Side-chain swaps in a minibinder against a euryarchaeal aminotransferase class V domain-containing protein

The target is an aminotransferase class V domain-containing protein from Euryarchaeota.

Target sequence: MDENVSLMIPGPTFLHPRVLRAMAKPLMPHREEWFSTLFVEQAERMKKVYQTKNDLFIFSGSGTSSMDAAVSNIMRPGDRVLCLVSGKFSERFVEIVEGHGGIPVVLNFEWGSPLDPEQVKENLTTDIRAVTMVHNESSTGVRNAVKPIGDLLKDSNAALITDCISSMGGDDIRVDEWGIDLCIAGSQKCLAVPPGLSFLSVSEKAWNIIDERPGYCYYLNVKKYKNHKHQAPYTQSITLTYALKEALDILFEEGLPQRIERHKRLAEMTRAGVKSLGLELFPTSEDICSRTVTAFRAPPHKSEQEIRDTLKNKYNLVIAGGQGNLKGKIMRIGHMGNCQEKDIITTLACLEKALY

Starting minibinder sequence: SEFMIALLLKMFQLLRIAKKKGGLSEDQKKELKELIDEADDYIKSDEYKEEKKKDPDYIEAFVRLYRRLKKEAEEILS

Predicted complex (target, then binder):
């Protein structure tokens, strides 16, 4: 693959040259006051991206490590967790709950369709420890409304666990206003940092549960991070912390509202273009479409694999296919992070040629 | 291709407005028609012919996308 490949996938995303250069800096001992200050500063800056006053922790791990952390810190074996399943990544919470000895109560929604808060309300019994959901289900291209779910849980003992991996830093996510108790993000999506860092915010409600019934984890134990002055209690990825600092500098130079608006514009442009090419969007209506990933059906006359191969081989441009039940049936364009409108125009032009 | 990319961007912006607001103002319709005229003139120009020689398939991709958007634009302008 040519090193000048255009990545139009739902992550990893194109890295800014400033981020790449920052990763070349010499290592510092991770316990030096200078580095400790840098690390804590990035956690505090991430709170602004989250729009939260909650504690926020940075793990060395994939985005899935923070999904694992959210579950393992809040839940004990035998606890019941209401899992709202609408795609590949929301399905992953079921596996994580089971892996920690919990009892997933699975509420299935058709892939491509919105969540139904009335069905959630009907299944939210008093013995539910937590509710899991994905904000931006990149496997289907659906953006789920979180606030209605948070409102349902307001007077409940259940904590709201929300995966925002593919939307944090690109969408307007209001962790406190929406009542998210454990909010998950990853480095390699809208933040445009290499993979290897993940983020977890913890609400006061979640802390009350954790303090009363501490979870069963060692490496991802948020209480240990909190007691260690919010520094990493273990060797942190120093190089990726440098990358994160630079990526956040770029984000705040643009401004979070402007970055959110740019991702909205990119999504609207992509949907309009895909439809102009005669393709059908996968989500059931346009008002639930992701701001970071556009999913659309493969046309009847040409396989998605053939189309994607043409884009890659002829135009050095990569888009994603479907996952799980959608493999071979849909294609996905990622438009997040450092993506600009001209990248969308180029992608649509090349896609037209690959289609016809 | 920088010219066609910039022009296509402006066309997409106007088409987005038309879809969201159920139409365009008279000034916006005039702008859209001017973009079409400018694109059509460019496609006939020596500059286009020279760009096409260098990378014919890639440059044609932008023109084909333009023609699809032009069709949509003409429906709005009618």
């Amino acid at each position: 693959m040519d090193e000048n490949v255009s990545l139009m996938i739902p992550g990893p995303t194109f890295l800014h040259p400033r981020v790449l250069r920052a990763m070349a800096k010499p290592l510092m001992p991770h316990r030096e006051e200078w580095f400790s200050t840098l690390f804590v500063e990035q956690a505090e800056r991430m709170k602004k991206v989250y729009q939260t006053k909650n504690d926020l922790f940075i793990f060395s791990g994939s985005g899935t490590s923070s999904m694992d952390a959210a579950v393992s810190n809040i839940m004990r074996p035998g606890d019941r967790v209401l899992c709202l399943v609408s795609g590949k990544f929301s399905e992953r919470f079921v596996e994580i709950v089971e892996g920690h000895g919990g009892i997933p109560v699975v509420l299935n929604f058709e892939w491509g369709s919105p969540l139904d808060p009335e069905q959630v309300k009907e299944n939210l019994t008093t013995d539910i420890r937590a509710v899991t959901m994905v904000h931006n289900e990149s496997s289907t291209g659906v953006r789920n409304a979180v606030k209605p779910i948070g409102d349902l849980l307001k007077d409940s003992n259940a904590a709201l666990i929300t995966d925002c991996i593919s939307s944090m830093g690109g969408d307007d996510i209001r962790v406190d206003e929406w009542g998210i108790d454990l909010c998950i993000a990853g480095s390699q999506k809208c933040l445009a940092v290499p993979p290897g860092l993940s983020f977890l915010s913890v609400s006061e409600k979640a802390w009350n549960i954790i303090d009363e019934r501490p979870g069963y984890c060692y490496y991802l134990n948020v209480k240990k991070y909190k007691n260690h002055k919010h520094q990493a209690p273990y060797t942190q990825s120093i190089t990726l912390t440098y990358a994160l600092k630079e990526a956040l500098d770029i984000l705040f130079e643009e401004g979070l509202p402007q970055r959110i608006e740019r991702h909205k514009r990119l999504a609207e442009m992509t949907r309009a273009g895909v439809k102009s090419l005669g393709l059908e969007l996968f989500p059931t209506s346009e008002d639930i479409c992701s701001r970071t990933v556009t999913a659309f059906r493969a046309p009847p006359h040409k396989s998605e694999q053939e189309i994607r191969d043409t884009l890659k081989n002829k135009y050095n441009l990569v888009i994603a296919g479907g996952q799980g039940n959608l493999k071979g049936k849909i294609m996905r364009i990622g438009h997040m992070g450092n993506c600009q409108e001209k990248d969308i125009i180029t992608t649509l032009a090349c896609l037209e040629k690959a289609l016809y | 291709s920088e010219f066609m990319i910039a022009l296509l961007l402006k066309m997409f912006q106007l088409l987005r407005i038309a879809k969201k607001k159920g139409g365009l103002s008279e000034d916006q319709k005039k702008e859209l028609k001017e973009l079409i005229d400018e694109a059509d003139d460019y496609i006939k120009s020596d500059e286009y012919k020279e760009e096409k020689k260098k990378d014919p398939d890639y440059i044609e991709a932008f023109v084909r996308l333009y023609r699809r958007l032009k069709k949509e634009a003409e429906e709005i302008l009618s």

All structures and changes in binding described here are computational predictions, and none has been confirmed by measurement.

1. The takeaway for F12I is that predicted binding deteriorates. F12, in binder helix 1, rests against target M269, G273, I345 and L348. Isoleucine retains M269 and I345 but loses G273 and L348, suggesting that a shorter, branched side chain cannot span this largely nonpolar patch as the ring does. Elsewhere, binder D57 loses polar contacts with target Y315 and K353, while binder R64 gains a hydrogen bond to the backbone of target Y356. The starting design remains the parent sequence.

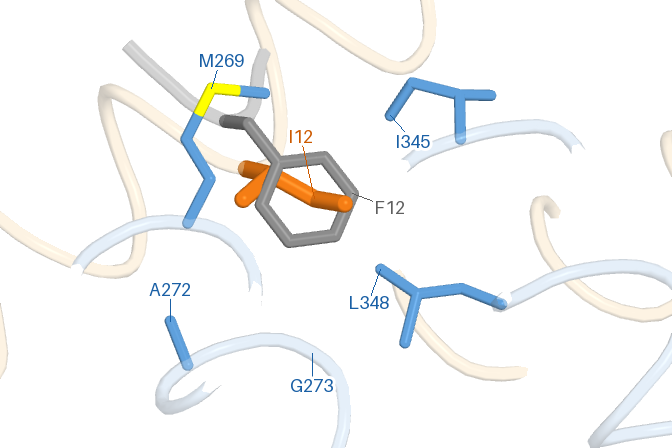
F12I beside target M269, A272, G273, I345 and L348, with the old side chain in gray, the new one in orange and target residues in blue. Throughout, dashed lines are the polar contacts of just the one model drawn; the text goes by what most predictions agree on, which may be fewer bonds.

2. With R68Q installed, the design is expected to be a far inferior binder. R68, in binder helix 4, forms a salt bridge with target E352, donates a hydrogen bond to the backbone of target S276 and lies against target Y356. The variant cannot be placed reliably on the target, so its contacts are unknown. Glutamine can form hydrogen bonds, but it probably lacks the charge and reach that this site favors. R68 stays.

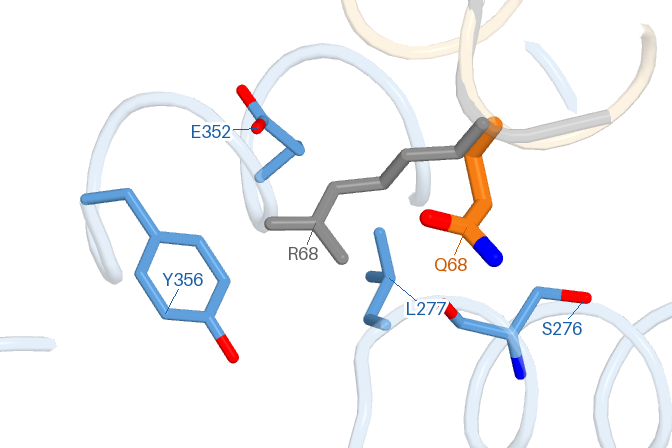
R68Q laid onto the earlier design's pose, with target S276, L277, E352 and Y356.

3. The modelled interaction between the target and the R68I variant suffers greatly. Again, no dependable binding arrangement emerges. Isoleucine can replace neither the salt bridge to target E352 nor the hydrogen bond to target S276. Since a polar and a nonpolar replacement both fare poorly, the likely requirement is a long, positively charged side chain. The parent sequence is unchanged.

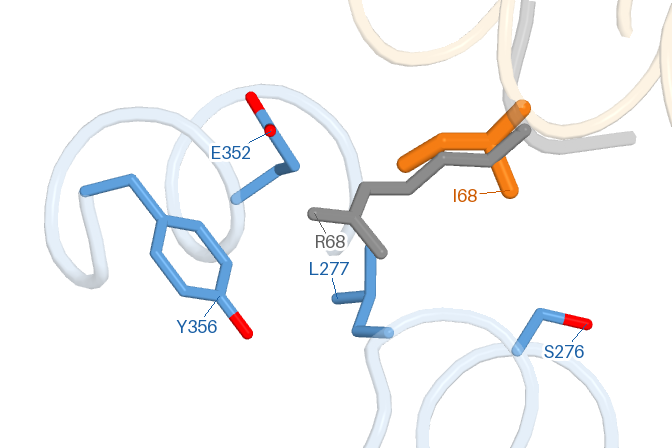
R68I with target S276, L277, E352 and Y356.

4. The L9I variant gains a great deal of predicted affinity. In binder helix 1, L9 touches target M269 and E341. Isoleucine keeps E341 and exchanges M269 for target I345, which binder I5, L8, F12 and F62 also contact in the starting design. Size and hydrophobicity are essentially the same, so the benefit plausibly comes from shape, with the earlier branch fitting better into this nonpolar cluster. The variant becomes the parent sequence.

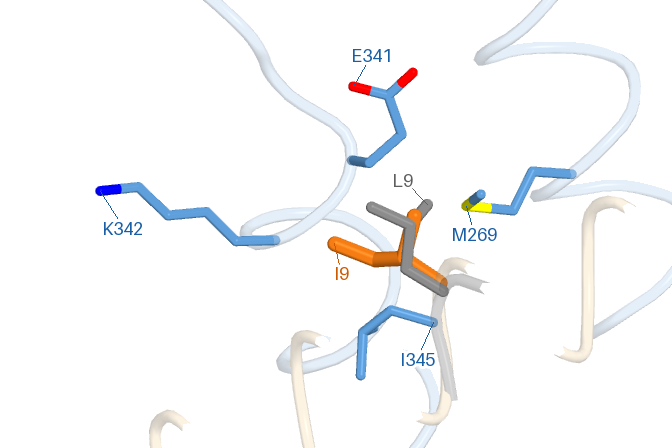
L9I with target M269, E341, K342 and I345.

5. The L65E swap severely compromises computed affinity for the target. L65, in binder helix 4, sits on target L348 and A349, and the glutamate variant yields no trustworthy pose. These target side chains offer nothing to compensate a carboxylate for the water it would shed on burial, which may explain the loss. L65 is retained.

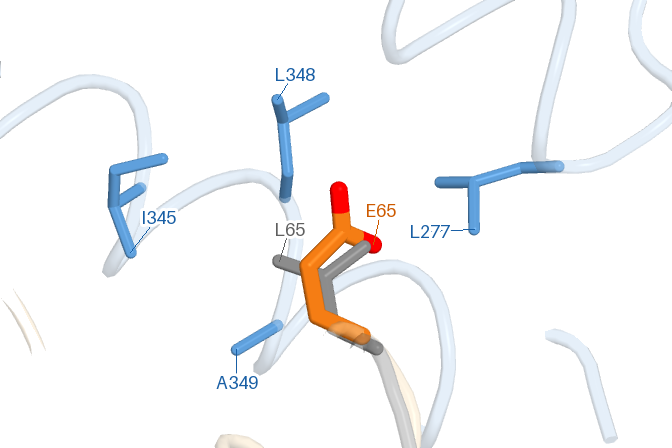
L65E laid onto the earlier design's pose, with target L277, I345, L348 and A349.

6. For L8V, the predicted effect on binding is strongly unfavorable. Leucine and valine at this position in binder helix 1 both touch target I345, so the contacts do not explain the result. Valine is shorter and less suited to helices, and it may pack more loosely or weaken the binder's fold. The parent sequence keeps L8.

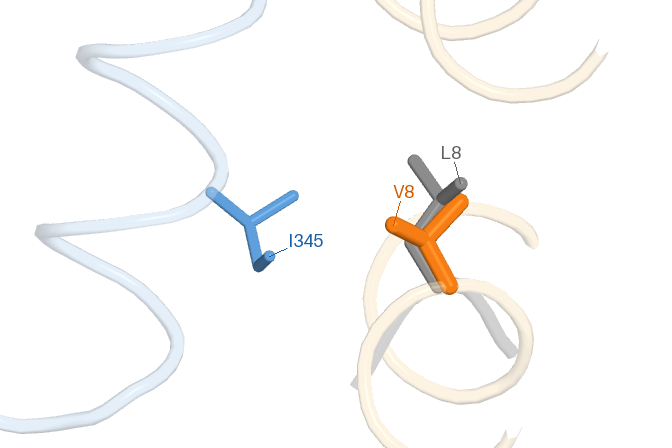
L8V with target I345.

7. The takeaway for I59E is that predicted binding improves. Neither side chain at this position in binder helix 4 makes a lasting contact with the target, and the only new contact is between binder I9 and target K342. Glutamate may suit the binder's own surface or helix better, but the reason for the gain is unclear. I59E joins L9I in the parent sequence.

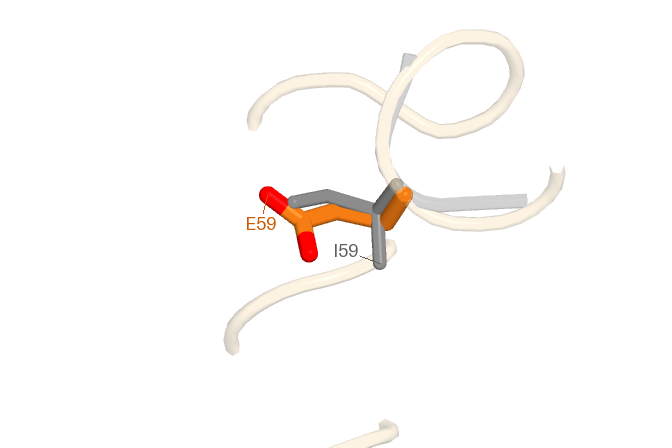
I59E, with no target residue close enough to be drawn.

8. With F12W installed, the design is predicted to be a much poorer binder. In the current parent sequence, F12 covers target M269, A272, G273, I345 and L348, and tryptophan keeps all but I345. Binder R68 also leaves target Y356 and binder E72 loses its hydrogen bond to target S276, although binder K20 gains a salt bridge with target E268. The larger ring may disturb the seating of helix 4. Together with F12I, this suggests that the site is closely matched to phenylalanine, which stays.

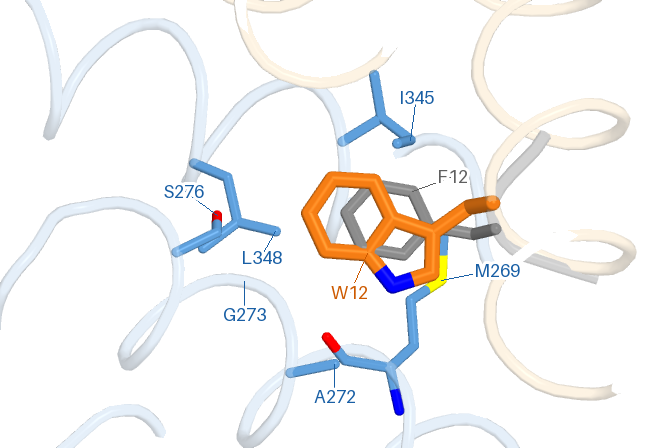
F12W with target M269, A272, G273, S276, I345 and L348.

9. The computed interaction between the target and the D57N variant suffers. D57, in binder helix 4, forms salt bridges with target K314 and K353 and a hydrogen bond with target Y315. Asparagine still touches K314 and Y315 but makes none of these bonds, and binder I9 shifts from target K342 to I345. Because the swap nearly preserves shape, the missing negative charge beside the lysines is the likely cause. It is not carried forward.

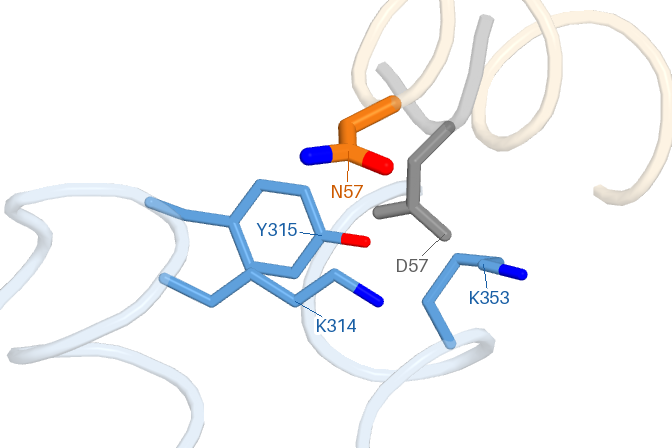
D57N with target K314, Y315 and K353.

10. The L8E/R16Y/R64Q variant loses much of its predicted affinity. In binder helix 1, E8 places a charge against the nonpolar target I345, and Y16 trades the arginine's salt bridges with target E261 and E268 for a hydrogen bond to E268. In helix 4, Q64 replaces a potentially repulsive approach to target K353 with a hydrogen bond, but gives up the salt bridge to target E352. Binder D57 also loses its bonds to target Y315 and K353. Charge burial and lost ion pairs could each contribute, and no single swap can be blamed. None is kept.

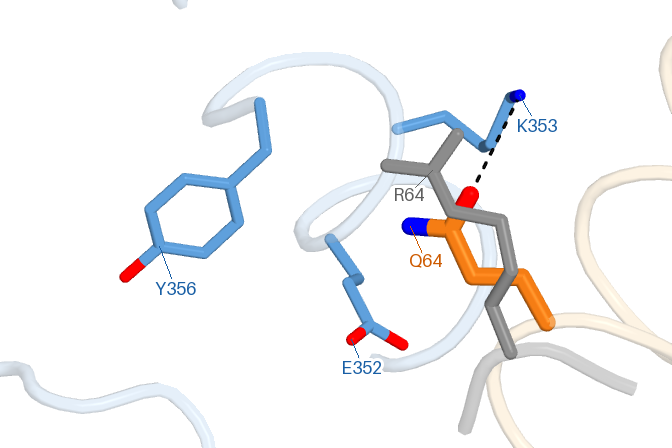
R64Q with target E352, K353 and Y356.

11. The F12H/D57Y/E72P combination sharply compromises modelled affinity for the target. No reliable complex is obtained, so only the old contacts offer clues. Histidine brings polarity to the nonpolar patch under binder F12, and tyrosine removes the charge that pairs binder D57 with target K314 and K353. Proline cannot reproduce the hydrogen bond from binder E72 to target S276 and may distort helix 4. These effects cannot be separated, and the parent sequence stands.

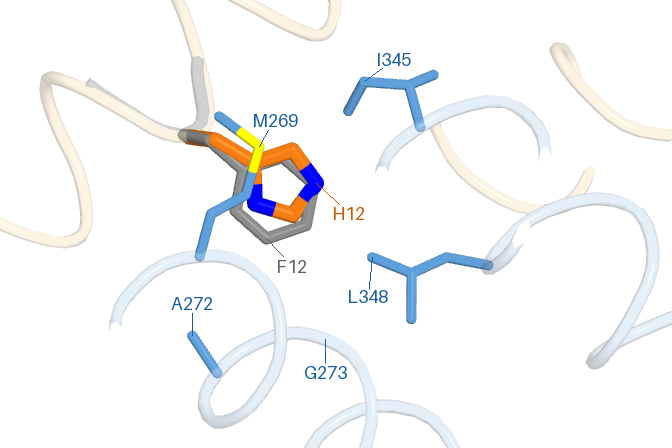
F12H laid onto the earlier design's pose, with target M269, A272, G273, I345 and L348.

12. For F12V/E60T/E72S, the computed effect on binding is highly unfavorable. This variant also lacks a credible position on the target. Valine is probably too small to cover the patch under binder F12, threonine cannot form the salt bridge that binder E60 in helix 4 makes with target K353, and serine at binder position 72 may fall short of target S276. The result agrees with F12I without isolating position 12. All three swaps are dropped.

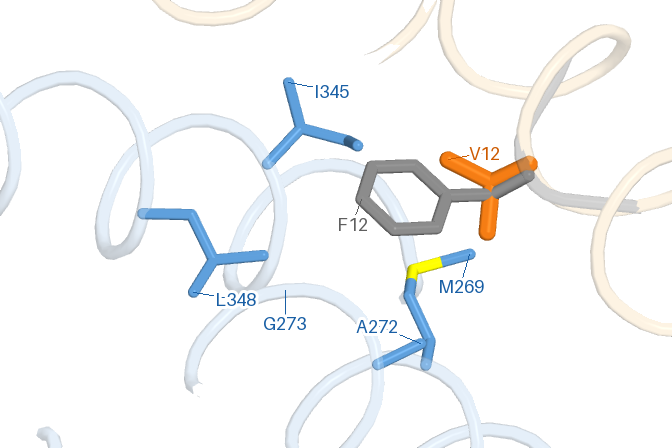
F12V laid onto the earlier design's pose, with target M269, A272, G273, I345 and L348.

13. The takeaway for M4L/F62Y/L69W is that predicted binding improves. Position 4, in binder helix 1, has no persistent target contact before or after. In helix 4, Y62 preserves the phenylalanine's packing on target I345, T346 and A349, and adds a hydrogen bond to T346. L69 only grazes target S276, whereas W69 forms a hydrogen bond with it and reaches target I345 and L348, which binder F12 now relinquishes. Binder Y58 also gains a hydrogen bond to the backbone of target Y315. Aromatic rings bearing polar groups seem to suit this mixed surface, although no swap can be credited alone. All three enter the parent sequence.

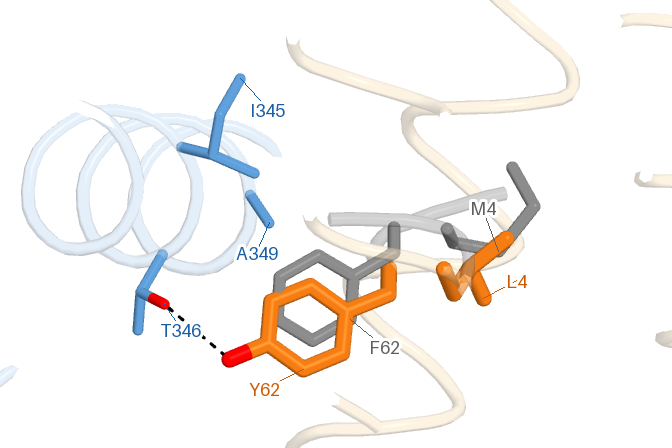
F62Y and M4L, with target I345, T346 and A349.

14. With Y58H installed, the design is expected to bind far less well. Y58, in binder helix 4, lies against target Y315, T346 and C350 and forms a hydrogen bond with the Y315 backbone. Histidine keeps the bond and the contact with Y315 but loses T346 and C350, while binder R64 detaches from target Y356. The hydrogen bond alone thus appears insufficient without the coverage of the larger ring. Y58 is retained.

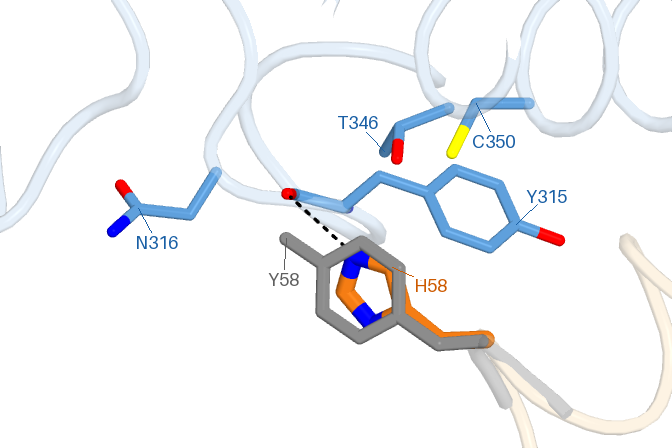
Y58H with target Y315, N316, T346 and C350.

15. The predicted interaction between the target and the W69Y variant suffers heavily. Tyrosine loses the tryptophan's hydrogen bond to target S276 and only brushes target I345 and L348. In binder helix 1, I9, F12 and R16 lose contact with target I345, G273 and A272, respectively, though binder D57 regains its salt bridge with target K314. The indole seems to supply a shape and hydrogen-bond geometry that tyrosine cannot match. This supports a role for W69 without showing how much of the earlier gain it provides. W69 stays.

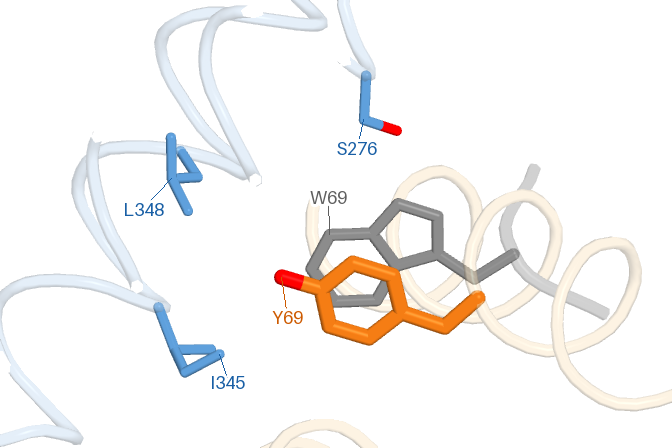
W69Y with target S276, I345 and L348.

The best design overall is M4L/L9I/I59E/F62Y/L69W. It is predicted to bind far better than the starting design, and its interface is modelled with confidence.

Final sequence: SEFLIALLIKMFQLLRIAKKKGGLSEDQKKELKELIDEADDYIKSDEYKEEKKKDPDYEEAYVRLYRRWKKEAEEILS

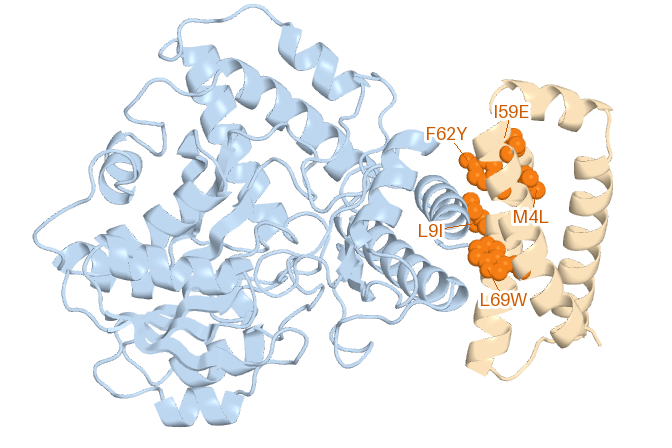
The whole final complex, with the target in pale blue, the binder in pale orange and the side chains that differ from the start as orange spheres.

The predictions favor a closely fitted nonpolar center, presented by binder helices 1 and 4 to target M269, I345, L348 and A349. This means leucine at binder positions 8 and 65, isoleucine at 9 and phenylalanine at 12, alongside the untested I5 and A61. Around this center they favor large aromatics that also form hydrogen bonds: binder Y58 toward target Y315, binder W69 toward target S276 and, on less direct evidence, binder Y62 toward target T346.

At the rim, the predictions favor complementary charges, most clearly binder R68 against target E352 and binder D57 near target K314. Binder R16, E60 and R64 face target E268, K353 and E352, respectively, but are changed only in combinations. Glutamate is also preferred at binder position 59, away from the interface. The changes to avoid, by these predictions, are placing a charge in the nonpolar center, neutralizing D57 or R68, shrinking the side chain at 8, 12, 58 or 69, and enlarging F12 to tryptophan.